Mutating an antibody against a Microbacterium glutaredoxin domain-containing protein

The target is a glutaredoxin domain-containing protein from Microbacterium: MSVVTVWTKPGCGPCAAVKTALTAAKVPFVERDLSAPDAAEDLKRFQRRGLASTPITEYSVKAVPGLLPSEIGEVIDLWRSDHHVEQT

The starting antibody Fv, numbered sequentially along each chain: VH: EVKLVESEGGLVQPGSSMKFSCTASGFTFSNKIMAWVRQVPGKGLEWVANIGLGGKFTDYLDSLKSRFIISRDNAKNILYLQMSSLKSEDTATYYCARVGLYMVLDYWGQGTTLTVSS VL: DIVMTQSQKFMSTSVGDRVSVTCKASQNVDDYLAWYQQKPGQSPKALIYSASKRLSGVPDRFTGSGSGTDFTLTINNVQSEDLAYFCQQLTYGAGTFGGGTKLEIK

Predicted starting complex, target first:
């Protein structure tokens, strides 16, 4: 919805690095277990997009795999763009 | 009010280069992802490129990324599109647009027309 | 590449009617689909995001539905200024627009 989701699995070493990057950027996030039974449909939708392994960092229409700073940066920019919107 | 104003268009020959600018006002420009979208007369829309808040992260339509460069000047509130090696199929109205919620383009400029013809 | 098909390029209608504009994706795009309106001589205007959610200020006469590959924009109480509607998928790449559906108001 309006929150970044970091999809993880038990024993995902790289997942900590993504969470550290988001914390340093002051971007709030929730963590979800992609191996959990209630995530079966999420696993399927990611597999259709070619996203086979954790970590997956998702916000809005963006879902990026792994630890590449450029891809994590795109998610951060999208989140910041949405949350910098002010209107009167 | 949010305003996006594209620079004047033009008629150029194939192989030429051209640069459009888009001056933004009415919002904090550096807080928004920006995009260029083009519309061929009587046809659909095509997402040309987008650029992140600091100008570091860009995406392009694959067929254009060797010839088109998007950039921004956050101090001047200007979005740019540098186009090189222009072809007749680049003939279109080009829109400067602001990326909003869910990557939807929530504000558009009036458009500026590029014609590439011999 | 993802192709977005709006099979009806033109649709005849009258002021006050209810019409449905369809959009089909060449592969599953989940619900990351937007709808845009373009009036004569104007730039496009966003109406719908996430397949069914209206942007702020968009009248409730516009209703989006569908997910996956098949999407519909339903327009109630068609107005004389309603002209063209475009869908856009946002799941893959830079996003891909449909070819548009133009209403012919009689």
């Amino acid at each position: 919805m309006s929150v970044v989701t970091v999809w993880t699995k038990p024993g995902c070493g790289p997942c900590a690095a993504v969470k550290t990057a988001l914390t340093a950027a002051k971007v709030p996030f929730v963590e979800r277990d992609l191996s959990a039974p209630d995530a079966a449909e999420d696993l399927k939708r990611f597999q259709r997009r070619g996203l086979a392994s954790t970590p997956i960092t998702e916000y809005s229409v963006k879902a990026v795999p792994g630890l590449l700073p450029s891809e994590i940066g795109e998610v951060i920019d999208l989140w910041r763009s949405d949350h910098h919107v002010e209107q009167t | 009010e949010v305003k996006l104003v594209e620079s004047e268009g033009g008629l150029v020959q194939p192989g030429s280069s051209m640069k459009f600018s888009c001056t933004a006002s009415g919002f904090t420009f550096s807080n928004k992802i920006m995009a260029w979208v083009r519309q061929v007369p009587g046809k659909g829309l095509e997402w040309v490129a987008n650029i992140g808040l600091g100008g570091k992260f860009t995406d392009y339509l694959d067929s254009l990324k060797s010839r088109f460069i998007i950039s921004r000047d956050n101090a001047k509130n200007i979005l740019y599109l540098q186009m090189s090696s222009l072809k007749s199929e680049d003939t279109a109205t080009y829109y400067c647009a602001r990326v909003g919620l869910y990557m939807v383009l929530d504000y558009w400029g009036q458009g500026t027309t590029l014609t590439v013809s011999s | 590449d993802i192709v977005m098909t709006q099979s009806q390029k033109f649709m005849s209608t009258s002021v006050g009617d209810r019409v449905s504009v369809t959009c089909k994706a060449s592969q599953n795009v989940d619900d990351y689909l937007a709808w845009y309106q373009q009036k004569p001589g104007q730039s496009p205007k966003a109406l719908i995001y996430s397949a069914s959610k209206r942007l702020s200020g968009v009248p409730d006469r516009f209703t989006g539905s569908g997910s996956g590959t098949d999407f519909t924009l339903t327009i109630n109480n068609v107005q004389s200024e309603d002209l063209a509607y475009f869908c856009q998928q946002l799941t893959y790449g830079a996003g891909t627009f449909g070819g548009g559906t133009k209403l012919e108001i009689k």

Every structure here, and every verdict on whether a mutation helps, harms or preserves binding, is computed rather than measured.

What happens with heavy Gly52Ser/Gly100Thr/Tyr102Phe, in CDR-H2 and CDR-H3?

Prediction: The variant greatly underperforms the starting design in silico and cannot be placed reliably on the target. Originally, the glycines graze target Asp77 and Asp82 respectively, while Tyr102 rests against target Ser60 and Val61 and hydrogen-bonds to the Met1 backbone. Crowding at either glycine or loss of the hydroxyl could be responsible.

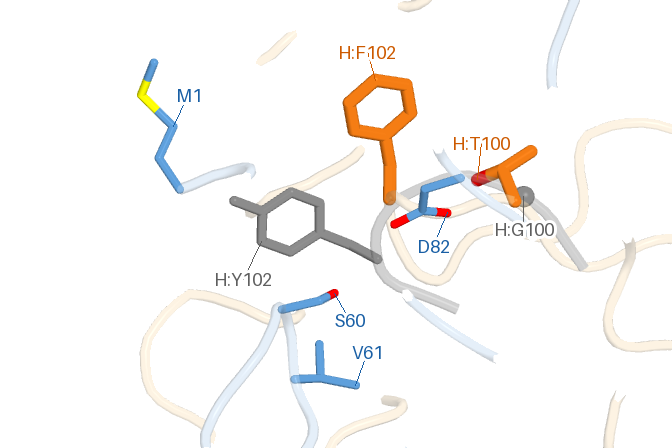
Heavy Tyr102Phe/Gly100Thr, overlaid on the earlier pose near target Met1, Ser60, Val61 and Asp82, with old side chains gray, new ones orange and target residues blue. These views use one predicted model apiece and draw its polar contacts as dashes; the text follows the consensus of the predictions, so the two can differ.

How does heavy Thr58Ile/Tyr102Gly with light Thr91Asn fare?

Prediction: It is far less likely to bind, by the model, and its pose is uncertain. Heavy Thr58, in CDR-H2, has no steady contact to lose, but glycine removes the Tyr102 ring, and asparagine replaces a CDR-L3 threonine lying against target Arg49. No one mutation can be blamed.

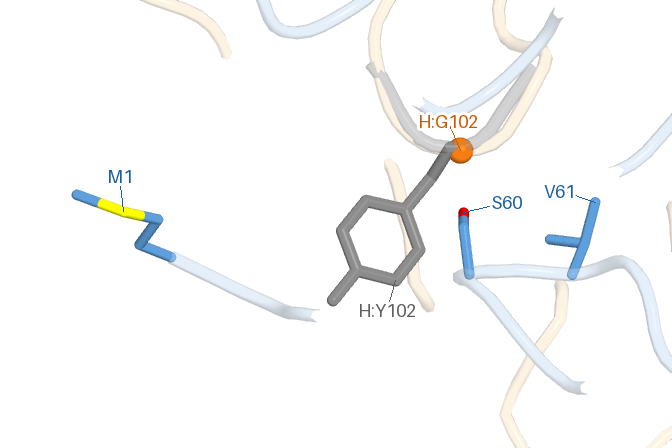
Heavy Tyr102Gly with target Met1, Ser60 and Val61.

What about heavy Asp59Asn alone, in CDR-H2?

Prediction: This is computed to be strongly unfavorable, with no dependable complex. Asp59 sits near target Glu74, so neutralizing it might be expected to relieve repulsion. The contacts do not explain the result.

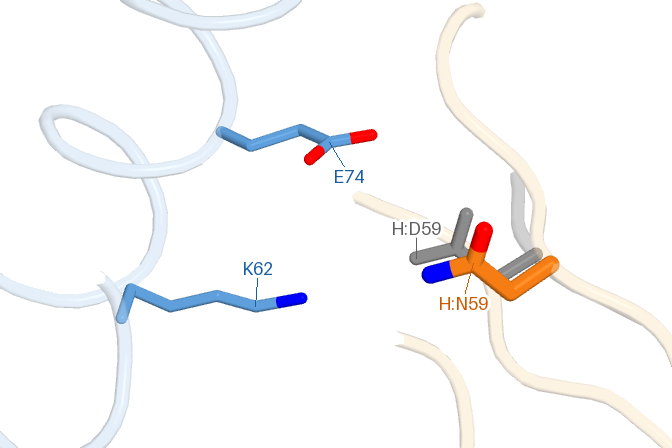
Heavy Asp59Asn, overlaid on the earlier pose near target Lys62 and Glu74.

What does heavy Gly52Glu do in the same loop?

Prediction: It underperforms badly in silico and finds no clear position on the target. Gly52 skims target Asp77, so glutamate would bring both bulk and a like charge. Serine here was also part of a poor variant, which fits a shortage of room. The starting design remains the running best.

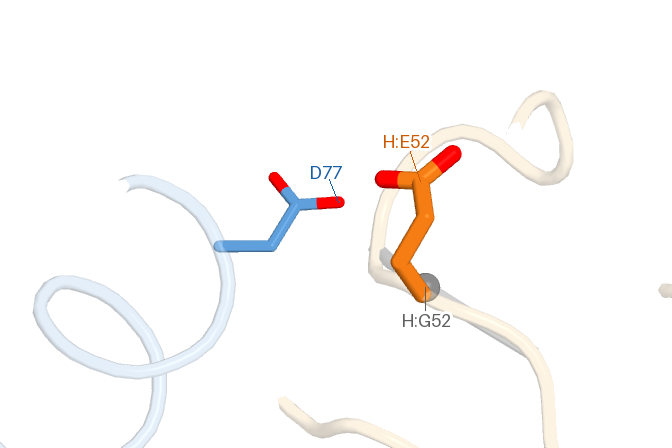
Heavy Gly52Glu, overlaid on the earlier pose near target Asp77.

How does the model judge heavy Ile33Arg/Phe57Asn, in CDR-H1 and CDR-H2?

Prediction: Binding becomes much less likely by the model, which settles on no pose. Ile33 normally meets target Leu78 and Ser81, and Phe57 covers target Ser70, Gly73, Glu74 and Asp77. Both mutations make a hydrophobic side chain polar, plausibly weakening the packing along this helical surface.

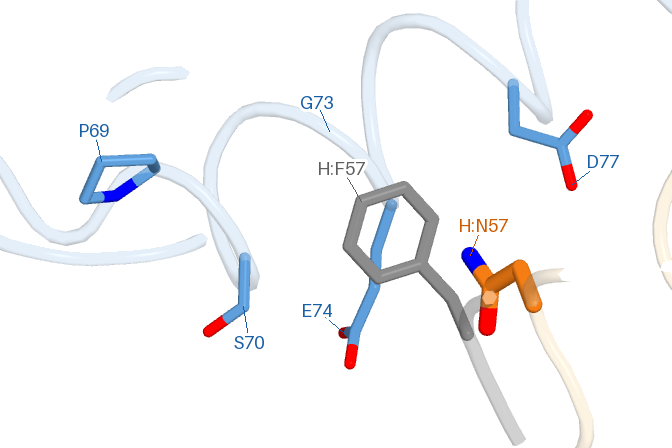
Heavy Phe57Asn with target Pro69, Ser70, Gly73, Glu74 and Asp77.

And heavy Leu53Trp/Leu101Val, in CDR-H2 and CDR-H3?

Prediction: The pair is computed to be highly unfavorable, leaving the binding mode unresolved. Leu53 lies against target Asp77 and Arg80 and hydrogen-bonds to Asp77 through its backbone, while Leu101 touches target Asp82. Tryptophan may be too large, though the valine could also contribute.

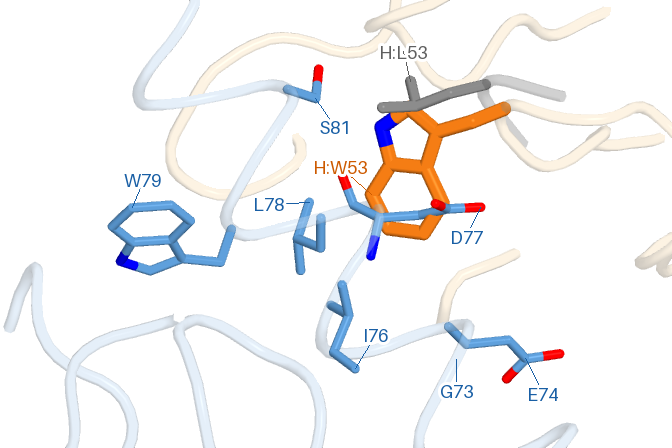
Heavy Leu53Trp, overlaid on the earlier pose near target Gly73, Glu74, Asp77, Leu78 and Ser81.

What follows from heavy Leu101Lys?

Prediction: It outperforms the starting design in silico and becomes the running best. Where leucine pressed against target Asp82, lysine only brushes it. A positive charge may suit this acidic neighbor, although no salt bridge appears. Heavy Met103 gains contact with target Lys62, while heavy Ile33 leaves target Ser81 and light Tyr32 loses its hydrogen bond to the target Ser60 backbone.

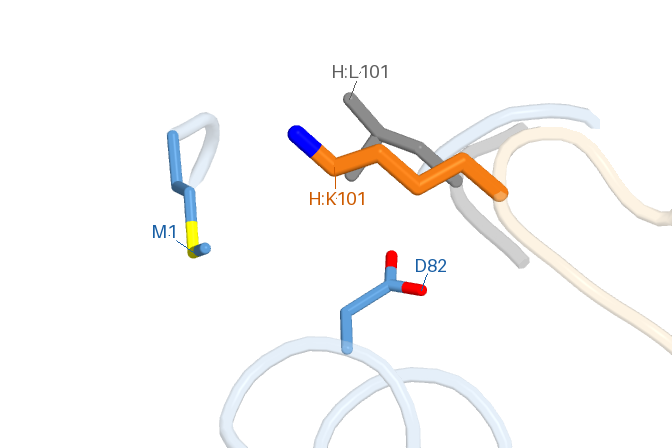
Heavy Leu101Lys with target Met1 and Asp82.

What is the effect of light Asp30Glu, in CDR-L1?

Prediction: The mutation is computed to be favorable and joins Lys101 in the running best. Aspartate formed a salt bridge with target Arg48, whereas glutamate pairs with Arg49. Light Tyr32 also settles against target Ser60 and recovers its hydrogen bond. The extra methylene may let the loop sit more comfortably while keeping a charge pair.

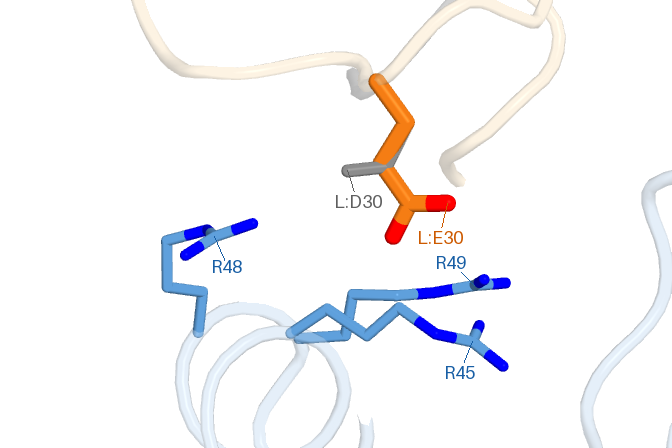
Light Asp30Glu with target Arg45, Arg48 and Arg49.

How does light Tyr32Trp, also in CDR-L1, compare?

Prediction: It falls far below the running best in silico, without a trustworthy pose. Tyrosine fits against target Ser60 and Val61 and bonds to the Ser60 backbone. The larger indole may not fit that space.

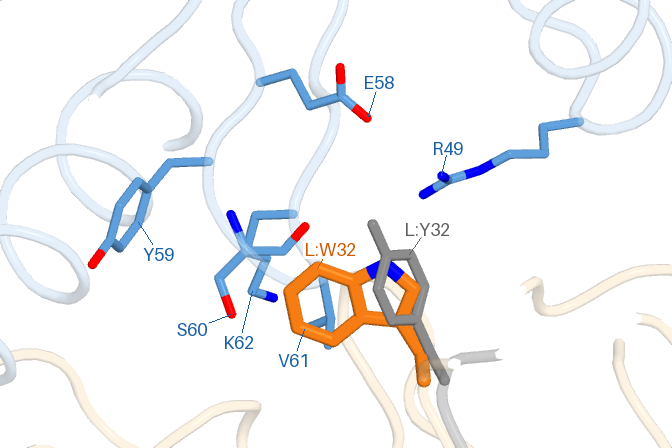
Light Tyr32Trp, overlaid on the earlier pose near target Arg49, Glu58, Ser60 and Val61.

What comes of heavy Tyr102Ala with light Tyr32Phe?

Prediction: This variant is more likely to bind, by the model, and both mutations are carried forward. Ala102 loses the bond to target Met1 and only grazes Ser60 and Val61, while Phe32 keeps contact with both but gives up the Ser60 bond. Heavy Gly54 gains a backbone hydrogen bond to target Gln87, and heavy Asn31 leaves target His84.

Neither tyrosine hydroxyl is essential in this combination, so the earlier poor variants probably owe more to other changes than to losing those bonds. Which mutation supplies the gain is unknown.

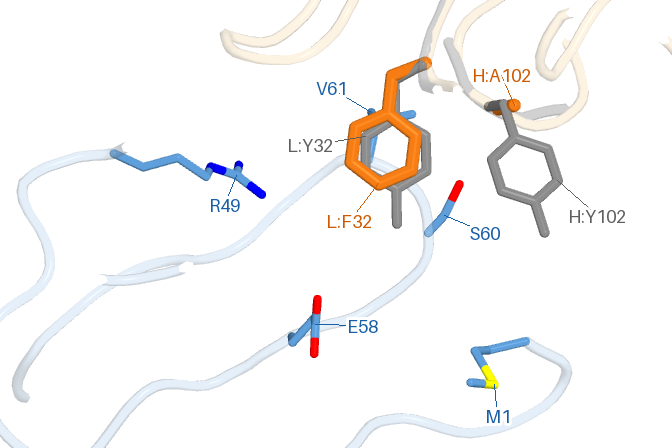
Light Tyr32Phe and heavy Tyr102Ala with target Met1, Arg49, Glu58, Ser60 and Val61.

Where does heavy Met103Lys, in CDR-H3, leave the design?

Prediction: It is computed to be severely unfavorable, and no convincing complex forms. Methionine nestles among target Val61, Lys62 and Leu78. Lysine would put a charge against hydrophobic side chains and beside another lysine, a likely reason that it suits position 101 but not 103.

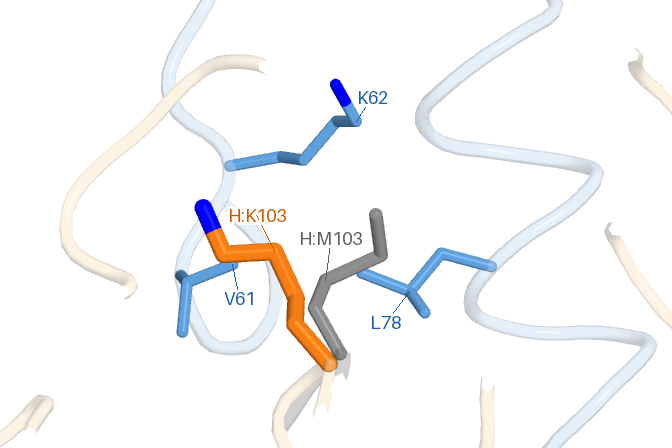
Heavy Met103Lys, overlaid on the earlier pose near target Val61, Lys62 and Leu78.

What about heavy Gly54His with light Leu90Glu, in CDR-H2 and CDR-L3?

Prediction: The model rates binding much less likely and cannot place the antibody with assurance. In the running best, the Gly54 backbone bonds to target Gln87 and Leu90 touches target Val61. Histidine might strain the heavy loop, or glutamate might bury a charge against valine.

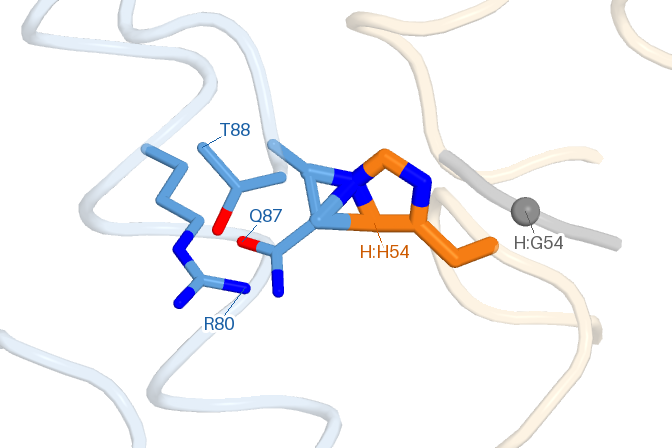
Heavy Gly54His with target Arg80, Gln87 and Thr88.

How does heavy Ala102Gly with light Gly93Ile, in CDR-H3 and CDR-L3, perform?

Prediction: It underperforms in silico and is set aside. Gly102 grazes target Ser60 and Val61 as alanine did, and Ile93 adds a faint contact with target Glu74 to glycine's with Lys62. Meanwhile, heavy Gly54 loses its bond to target Gln87 and light Thr91 stops resting on target Arg49. Altered flexibility in either loop might explain these shifts.

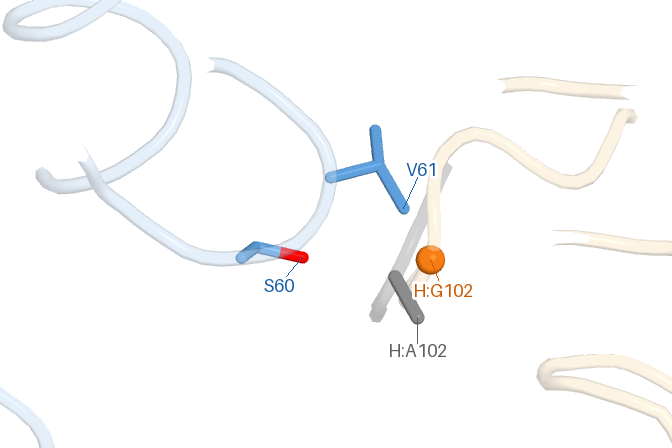
Heavy Ala102Gly with target Ser60 and Val61.

What does heavy Phe57His bring to CDR-H2?

Prediction: The variant is about level with the running best in silico and is not adopted. Histidine covers target Ser70 and Gly73 just as phenylalanine now does, though heavy Leu53 loses its backbone bond to target Asp77. A flat ring may be what this stretch of helix needs.

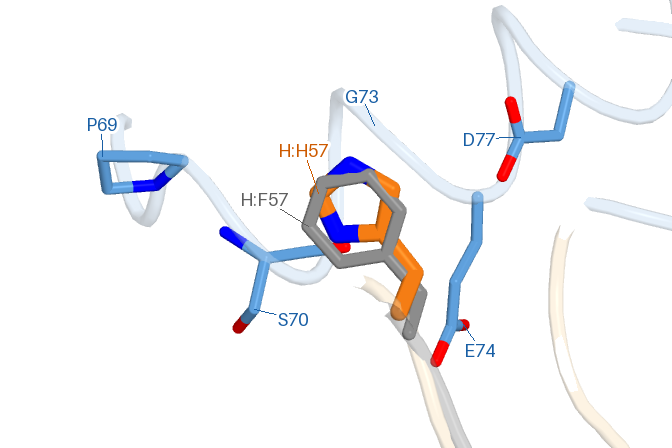
Heavy Phe57His with target Pro69, Ser70, Gly73, Glu74 and Asp77.

And light Thr91Asp, in CDR-L3?

Prediction: It is computed to be roughly neutral, so the running best stands. Threonine lay against target Arg49 and bonded to it through its backbone. Aspartate forms no salt bridge there and merely brushes target Val61. New contacts from light Tyr92 to target Lys62 and Glu74 may compensate.

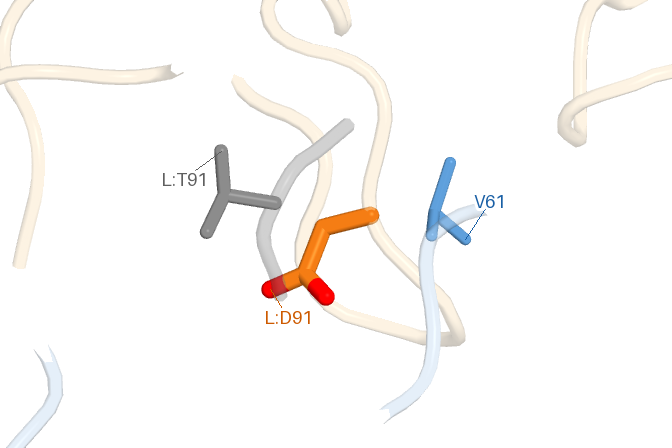
Light Thr91Asp near target Val61, with the old binder overlaid on the new pose.

What happens with heavy Asn31Gln and light Asn28Ser/Thr91Val, in CDR-H1, CDR-L1 and CDR-L3?

Prediction: The variant outperforms the running best in silico and replaces it. Gln31 keeps asparagine's backbone bond to target Ser81 and also reaches His84. Nearby, heavy Thr28 gains hydrogen bonds to target His84 and Glu86. Light Ser28 gives up asparagine's contact with target Arg48, Val91 stays against target Arg49 without threonine's backbone bond, and heavy Gly54 releases target Gln87. A closer fit to the His84 loop may outweigh these losses, but no mutation can be credited alone.

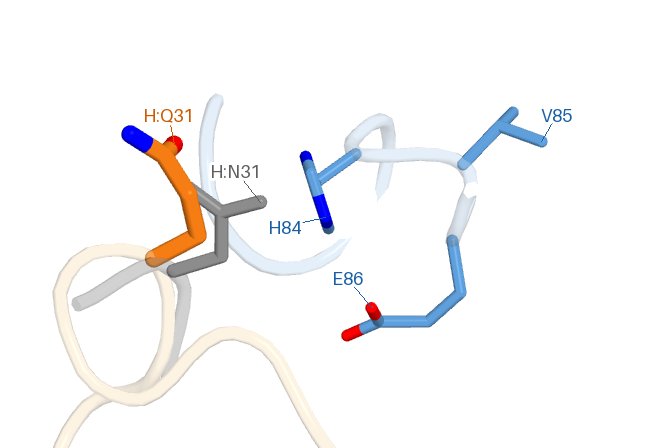
Heavy Asn31Gln with target His84, Val85 and Glu86.

The best design overall carries heavy Asn31Gln/Leu101Lys/Tyr102Ala and light Asn28Ser/Asp30Glu/Tyr32Phe/Thr91Val. It far outperforms the start in silico, with a confidently predicted interface: VH: EVKLVESEGGLVQPGSSMKFSCTASGFTFSQKIMAWVRQVPGKGLEWVANIGLGGKFTDYLDSLKSRFIISRDNAKNILYLQMSSLKSEDTATYYCARVGKAMVLDYWGQGTTLTVSS VL: DIVMTQSQKFMSTSVGDRVSVTCKASQSVEDFLAWYQQKPGQSPKALIYSASKRLSGVPDRFTGSGSGTDFTLTINNVQSEDLAYFCQQLVYGAGTFGGGTKLEIK

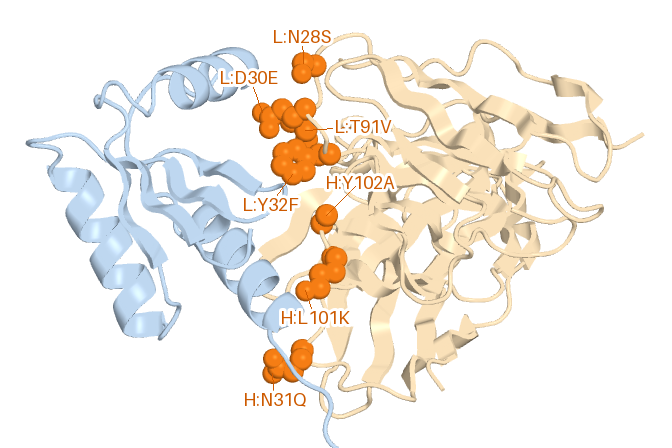
The whole final complex, with the target pale blue, the binder pale orange and side chains that differ from the start as orange spheres.

What, then, does this target want from a binder? The predictions favor hydrophobic side chains of fitting size. Heavy Met103 meets target Val61, Lys62 and Leu78, and light Phe32 covers target Ser60 and Val61. Along the helical surface, heavy Ile33 and Leu53 lie against the stretch from target Asp77 to Arg80, and a ring at heavy 57, phenylalanine or histidine, covers target Ser70 and Gly73.

Around these, the predictions favor glutamate at light 30 to pair with target Arg49, which light Val91 and Tyr92 also contact, and lysine at heavy 101 near target Asp82. Polar heavy Thr28 and Gln31 engage target Ser81, His84 and Glu86. Alanine suffices at heavy 102, at least alongside light Phe32.

They argue against lysine at heavy 103, glutamate at heavy 52, tryptophan at light 32 and asparagine in place of heavy Asp59, despite its like-charged neighbor. Less certainly, since the evidence comes from combined mutations, they discourage charge at heavy 33 or light 90 and added bulk at heavy 53, 54 or 100.